Side-chain replacements in a minibinder directed at a DUF2249 protein

Target, a DUF2249 domain-containing protein from Deinococci: MGSRFLDNRGLEPPDPMIRTLEALEGMAPGEVLVIHNDRVPVYLLPQLADAGAEYQVEELPDGSARVRITKGA

Starting minibinder, 77 residues: MFIFLVSVKGNKLVAKSITPGRPPFELLEVLPEAPKSPEEKIEAAERMVREFMYMWEGAELRAEVLPDNRVYVEIRR

The predicted pose of the binder on its target:
């Protein structure tokens, strides 16, 4: 079990979304992915909840966001 | 350009990218209130797509309600 980091800053939509979903697809349940995006990924988060993933959002002072995603069972 | 097909069920919007030649993905949004009219559904769908594709400044959006009540949205740079 490990964690991955994906830096999506500077990328245009939809690339941050696609990269994140592809990374999650390759992960086993319980594995952690941390993404760093230019903004809170508001259209991703409800999908994570629907898929049974847990997530924690940290908004940073520069307006960027980090999201820690634990793949669901 | 990107093409989205938006399903509207109550206050929940699910936009699927159906752009030929590009990887598929979905967007999900839960609105505070359900859009009630075709015009409100179009407005909600267009807003979601424009907000998601925010770096496409000045982009042209075209939207219409389909016979099956989904909203077709096209965005061009």
């Amino acid at each position: 079990m490990g964690s991955r980091f994906l830096d999506n800053r500077g990328l245009e939509p939809p690339d941050p979304m696609i990269r994140t979903l592809e990374a999650l697809e390759g992960m086993a349940p319980g594995e952690v992915l941390v993404i760093h995006n230019d903004r809170v990924p508001v259209y991703l988060l409800p999908q994570l909840a629907d898929a049974g993933a847990e997530y924690q959002v940290e908004e940073l002072p520069d307006g960027s966001a980090r999201v820690r995603i634990t793949k669901g069972a | 350009m990107f093409i989205f097909l938006v399903s509207v069920k109550g206050n929940k919007l699910v936009a699927k990218s159906i752009t030929p030649g590009r990887p598929p993905f979905e967007l999900l949004e839960v609105l505070p209130e359900a859009p009630k009219s075709p015009e409100e559904k179009i407005e909600a769908a267009e807003r979601m797509v424009r907000e998601f594709m925010y770096m496409w400044e000045g982009a042209e959006l075209r939207a219409e309600v389909l016979p099956d009540n989904r909203v077709y949205v096209e965005i061009r740079r």

The site comprises target loop residues L11, E12, P13, P14, D38, R39 and Y43, together with helical residues D15, M17, I18, L21, E22, P46, Q47 and D50. The binder approaches it mainly through its third strand, the end of its first helix and neighbouring loops. All structures and binding effects described here are computed predictions, not measurements. Each mutant is made from, and compared with, the working design, meaning the best design up to that point.

The first mutant is M55->G. Predicted verdict: an improved binder. In the loop after the first helix, binder M55 rests against target E12 and P13, which glycine only grazes. However, binder W56 gains a hydrogen bond to the backbone of target P13, so the smaller, more flexible residue may let its neighbour settle against the target. The replacement is carried forward.

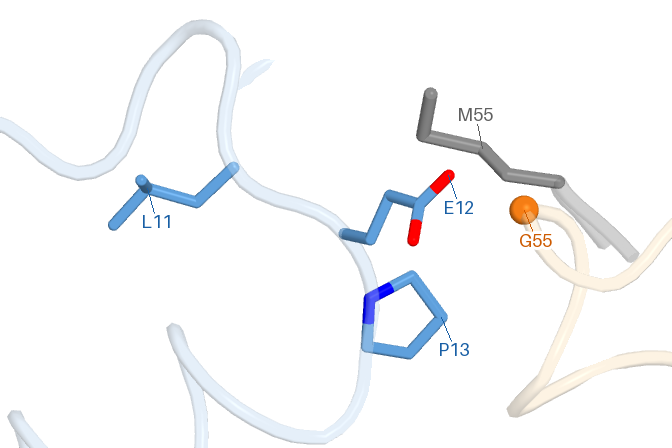
M55->G near target L11, E12 and P13, with the old side chain in gray, the new in orange and target residues in blue. Here and below, any dashes link polar atoms that lie close in one sampled model; the text follows the consensus of the predictions, so the two can differ.

Consider L27->Q + L28->K + Y54->L. Relative to the working design, predicted affinity is sharply lowered. On the third strand, binder L27 lies against target Y43, while L28 touches target P46 and Q47 and forms a backbone-to-backbone hydrogen bond with Y43. Binder loop residue Y54 meets target P13 and R39. The mutant has no reliable pose. Polar replacements may suit the Y43 surface poorly, but the individual effects cannot be separated.

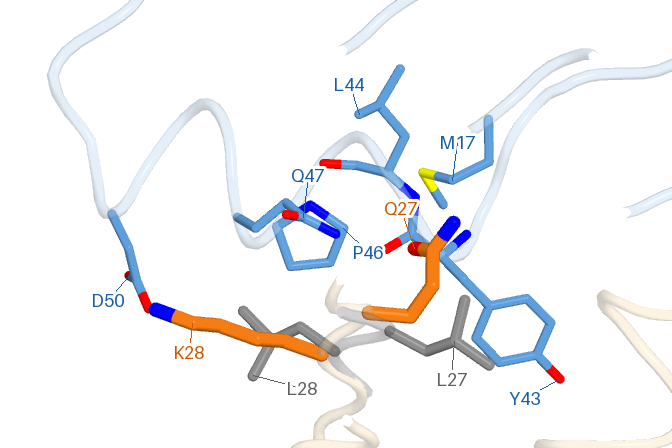
L28->K and L27->Q laid onto the earlier pose, near target M17, Y43, P46 and Q47.

By the model's reckoning, V65->L binds about as well as the working design. Neither side chain at this fourth-strand position makes lasting contact with the target. Binder M53 loses touch with target P14, apparently at little cost. The replacement is not kept.

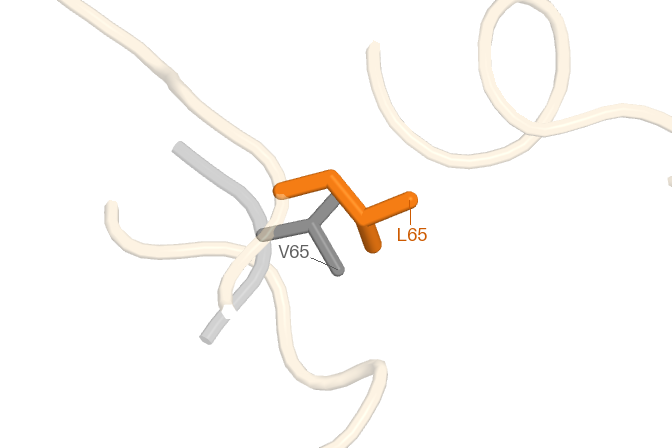
V65->L, with no target residue close enough to draw.

Taken alone, E51->Y is expected to bind less tightly than the working design. Binder E51, in the first helix, both packs against target Y43 and hydrogen-bonds to it. Tyrosine spreads over target R39, V42 and Y43 and forms a backbone hydrogen bond with R39, but the bond to Y43 disappears, as do the binder's W56 bond to target P13 and M53 contact with P14. A carboxylate, well suited to accepting a bond from a tyrosine hydroxyl, seems more useful here than added surface.

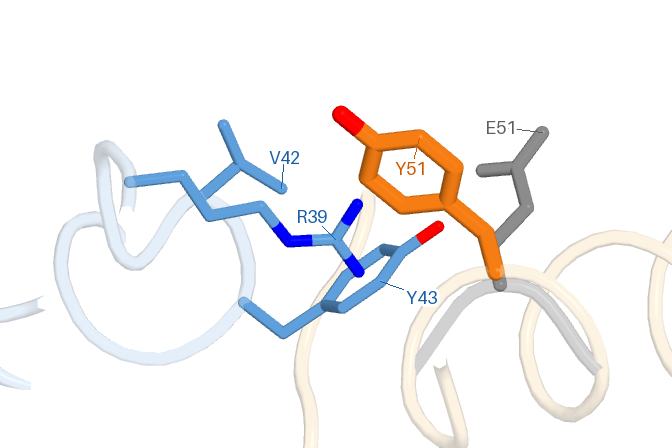
E51->Y beside target R39, V42 and Y43.

The next mutant is F52->L + M53->F + W56->F. Predicted verdict: a severely impaired binder. Helical binder residue F52 spans target P13, P14, M17 and Y43, whereas leucine meets M17 and I18. In the following loop, F53 retains only P14, and F56, lacking the indole NH, makes no hydrogen bond to P13. The pose shifts: binder R22 pairs with target E22, but binder K12 loses its salt bridge to target D50 and binder F25 leaves P14. A loosened hold on the two prolines is a plausible cause.

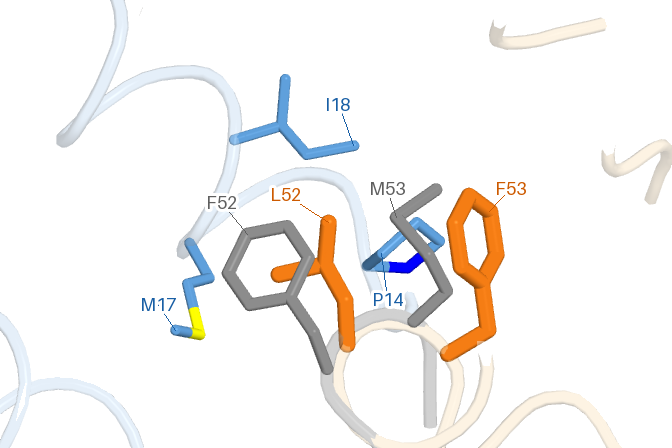
F52->L and M53->F near target P14, M17 and I18, with the old binder laid onto the new pose.

Consider E26->Q. Its predicted affinity is neither appreciably raised nor lowered. Either residue at this third-strand position makes a backbone hydrogen bond with target Q47, which evidently does not require the negative charge. Binder R47 gains a hydrogen bond to target Y43 without clear benefit, and the working design stands.

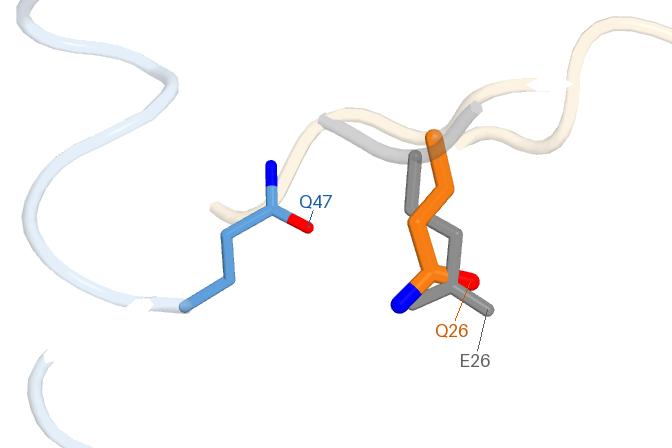
E26->Q beside target Q47.

According to the model, K12->W + E51->F + Y54->L is a weaker binder than the working design. On the binder's second strand, tryptophan gives up the K12 salt bridge to target D50 and finds no lasting partner. F51 still lies against target Y43 but cannot hydrogen-bond to it, and L54 scarcely reaches target P13 and R39. Any of these losses could contribute, although the result agrees with E51->Y.

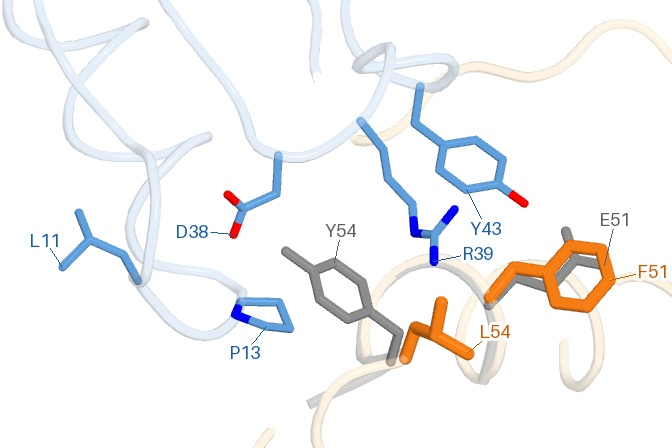
Y54->L and E51->F near target P13, R39 and Y43.

On its own, F52->M is predicted to bind far less tightly than the working design. Methionine still touches target P14, M17 and Y43, but P13 is lost, along with the backbone bond from binder L28 to Y43. Hydrophobicity alone thus seems insufficient. A flat, rigid phenyl ring probably fits between the prolines and the tyrosine in a way that a flexible chain cannot.

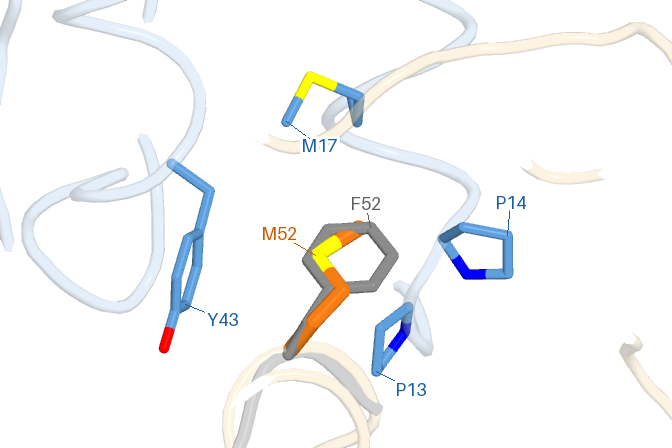
F52->M among target P13, P14, M17 and Y43.

The following mutant is F2->M + L27->Q + E51->I. Computed verdict: a greatly impaired binder. Binder F2, on the first strand, normally contacts target P14, while L27 and E51 both engage target Y43. No dependable pose emerges. Changing two partners of Y43 together may be responsible. Both mutants containing L27->Q fare very poorly, though neither isolates it.

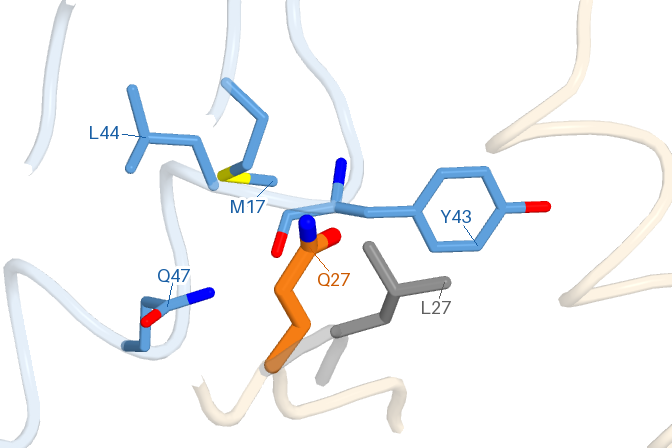
L27->Q laid onto the earlier pose, near target M17, Y43, L44 and Q47.

Consider L28->Y. Relative to the working design, modelled affinity is lowered. Tyrosine keeps the contact with target Q47 but loses P46 and the backbone bond to Y43, and binder K12 parts from target D50. The ring may be too bulky for this strand to sit closely against the target helix.

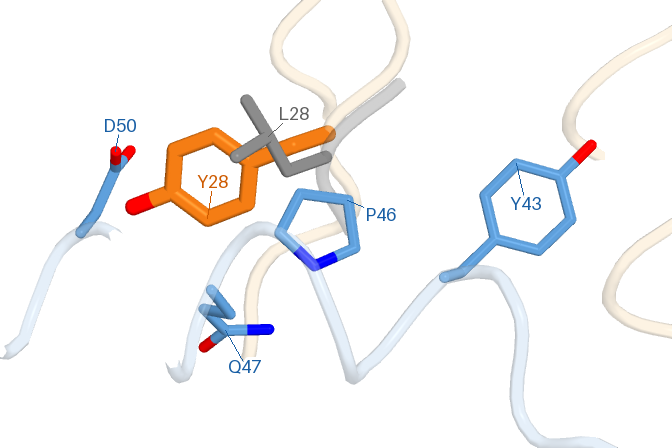
L28->Y near target Y43, P46, Q47 and D50.

By the model's estimate, F2->W + F52->P + M53->Q is a much weaker binder than the working design. All three original residues touch target P14, and F52 and M53 also cover P13. The mutant cannot be placed with confidence. Proline removes the phenyl ring and may distort the end of the binder helix, a likely but unisolated cause.

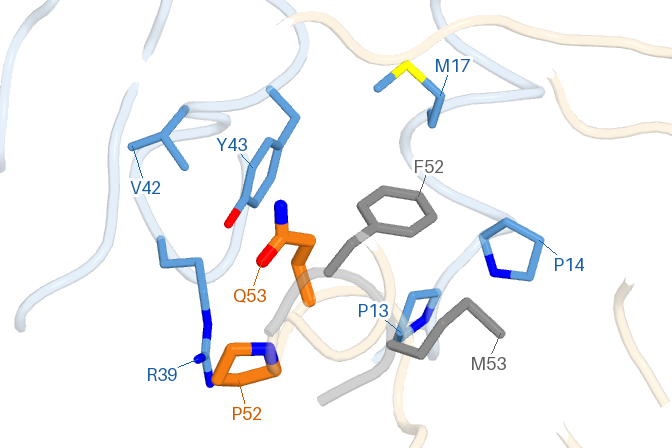
F52->P and M53->Q laid onto the earlier pose, near target P13, P14, M17 and Y43.

As a single replacement, F25->L is expected to bind less tightly than the working design. From its binder loop, leucine reaches the same target residues as phenylalanine: P14, M17 and I18. Elsewhere, binder R22 pairs with target D15, L27 touches M17 and E29 hydrogen-bonds to Y43, while the K12 salt bridge and L28 backbone bond disappear. These exchanges do not clearly explain the result; the smaller side chain may simply cover the hydrophobic patch less well.

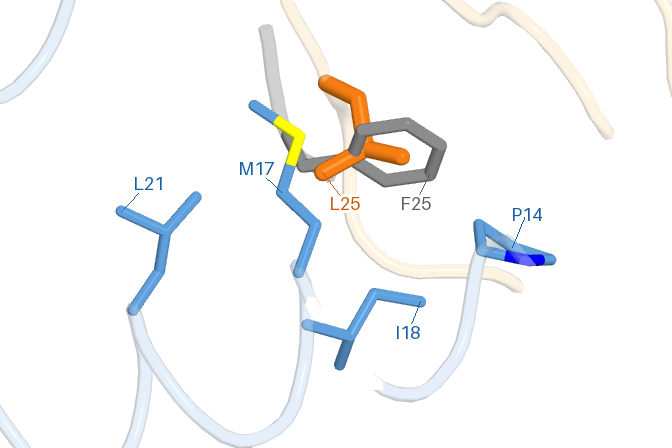
F25->L beside target P14, M17, I18 and L21.

Next is P20->R + E26->Q + L28->S. Predicted verdict: an improved binder. Binder loop position 20 has no lasting target contact before or after, and Q26 preserves the backbone bond with target Q47. S28 only brushes target Y43 and P46 and loses the backbone bond to Y43, but binder E29 now hydrogen-bonds to that tyrosine. Binder R22 gains a salt bridge to target D15 as K12 loses its own to D50. Similar exchanges accompany F25->L, so they cannot by themselves explain the gain. E26->Q alone was neutral, which points tentatively to the other replacements or the combination. All three are carried forward.

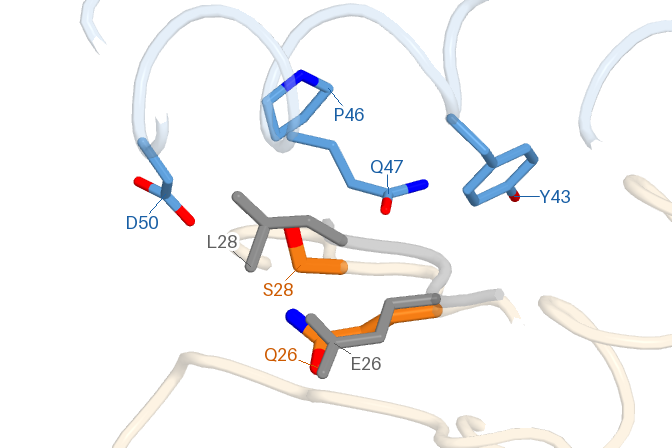
L28->S and E26->Q near target Y43, P46, Q47 and D50.

Consider E57->T. Compared with the new working design, predicted affinity is essentially unchanged. This binder loop position makes no persistent target contact with either side chain. Binder Q26 adds packing against target Q47, to no evident advantage, and the mutant is set aside.

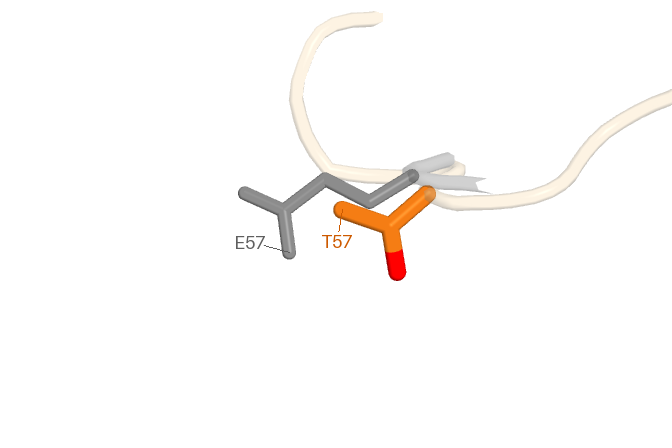
E57->T, with no target residue close enough to draw.

In the model's assessment, F2->M + M48->D + F52->W is a far weaker binder than the working design, and it yields no trustworthy pose. Binder M48, in the first helix, ordinarily lies against target Y43, so aspartate puts a charge where there was nonpolar packing. Tryptophan may also be too large for the space F52 occupies between target P13, P14, M17 and Y43. Neither effect is isolated.

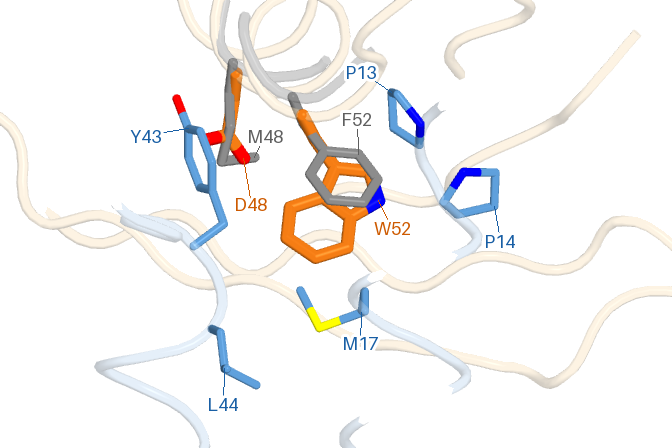
F52->W and M48->D laid onto the earlier pose, near target P13, P14, M17 and Y43.

Taken together, F2->M + K12->M + Q26->M are predicted to leave binding about as tight as in the working design. Binder M2 still contacts target P14, and position 12 is already disengaged. M26 loses the backbone bond with target Q47 and only skims M17, Y43 and Q47. These positions appear tolerant, suggesting that F2->M is not the main liability in the earlier mutants containing it. None is kept.

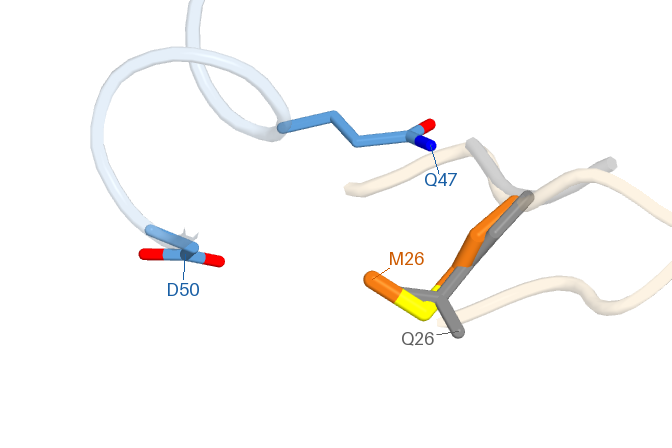
Q26->M near target Q47 and D50.

Another mutant is E33->S + E57->T + L66->K. Computed verdict: an improved binder. Binder positions 33 and 57 lie in loops and 66 on the fourth strand, and none holds a target contact before or after. Binder Q26 gains packing against target Q47, but it also does so with the neutral E57->T alone, so the contacts leave the gain unexplained. A more positive binder might suit a site with several acidic residues, though this is conjecture. All three replacements are carried forward.

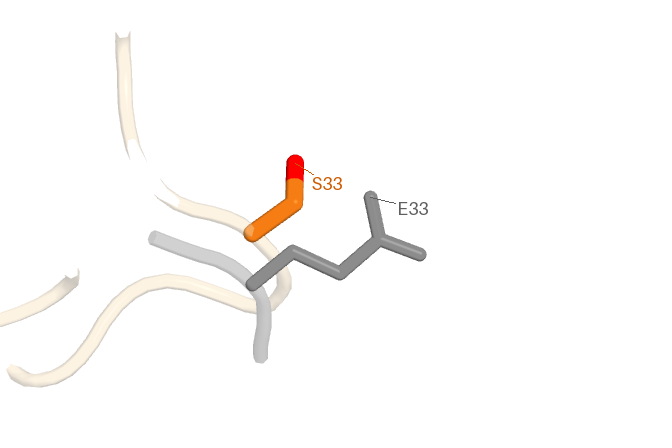
E33->S, with no target residue close enough to draw.

Consider A15->L + V65->L + V71->I. Relative to the working design, predicted affinity is greatly lowered, and no reliable pose is found. These binder residues, on the second, fourth and fifth strands, have no lasting target contacts. Each replacement adds bulk, so crowding within the binder's own fold is a possible explanation. V65->L alone was tolerated earlier, which casts suspicion on the other two or the combination.

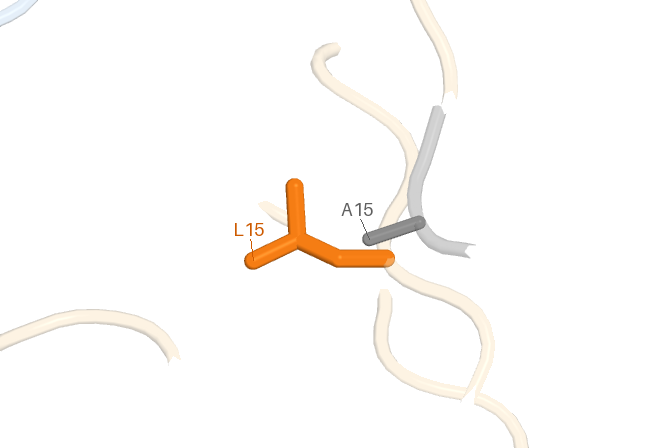
A15->L, with no target residue close enough to draw.

The best design overall carries P20->R + E26->Q + L28->S + E33->S + M55->G + E57->T + L66->K. It is predicted to bind far better than the starting design, with a confidently modelled interface.

Final sequence: MFIFLVSVKGNKLVAKSITRGRPPFQLSEVLPSAPKSPEEKIEAAERMVREFMYGWTGAELRAEVKPDNRVYVEIRR

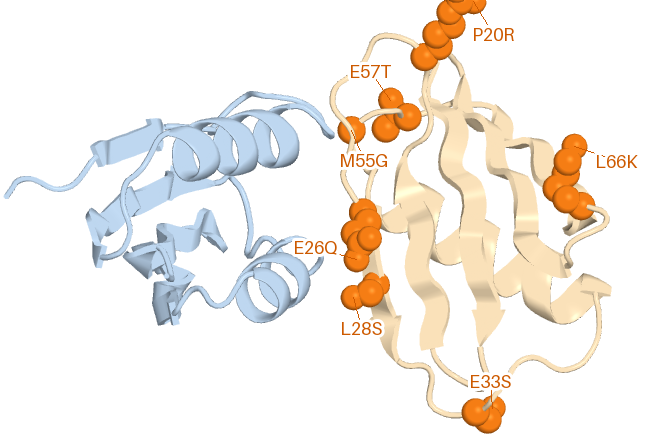
The final complex, with the target in pale blue, the binder in pale orange and side chains that differ from the start as orange spheres.

For this target, the predictions favor a binder that covers the P13, P14, M17 and I18 patch and surrounds Y43. Binder F52 links the two regions, and every mutant altering it fares far worse. Phenylalanine is also preferred to leucine at binder position 25, and glutamate to tyrosine at 51, where it hydrogen-bonds to target Y43. Nonpolar L27 and M48 against Y43, and M53 and Y54 against the proline loop, appear worth preserving, although they are changed only in combinations. Glycine is favored over methionine at 55, apparently allowing W56 to bond to the target P13 backbone.

Binder positions 2, 12 and 26 seem more permissive, and position 28 accepts serine in combination. The predictions argue against a bulky aromatic ring at 28, against exchanging the polar contacts of Y43 for mere surface, and against enlarging several strand residues at once, even away from the interface.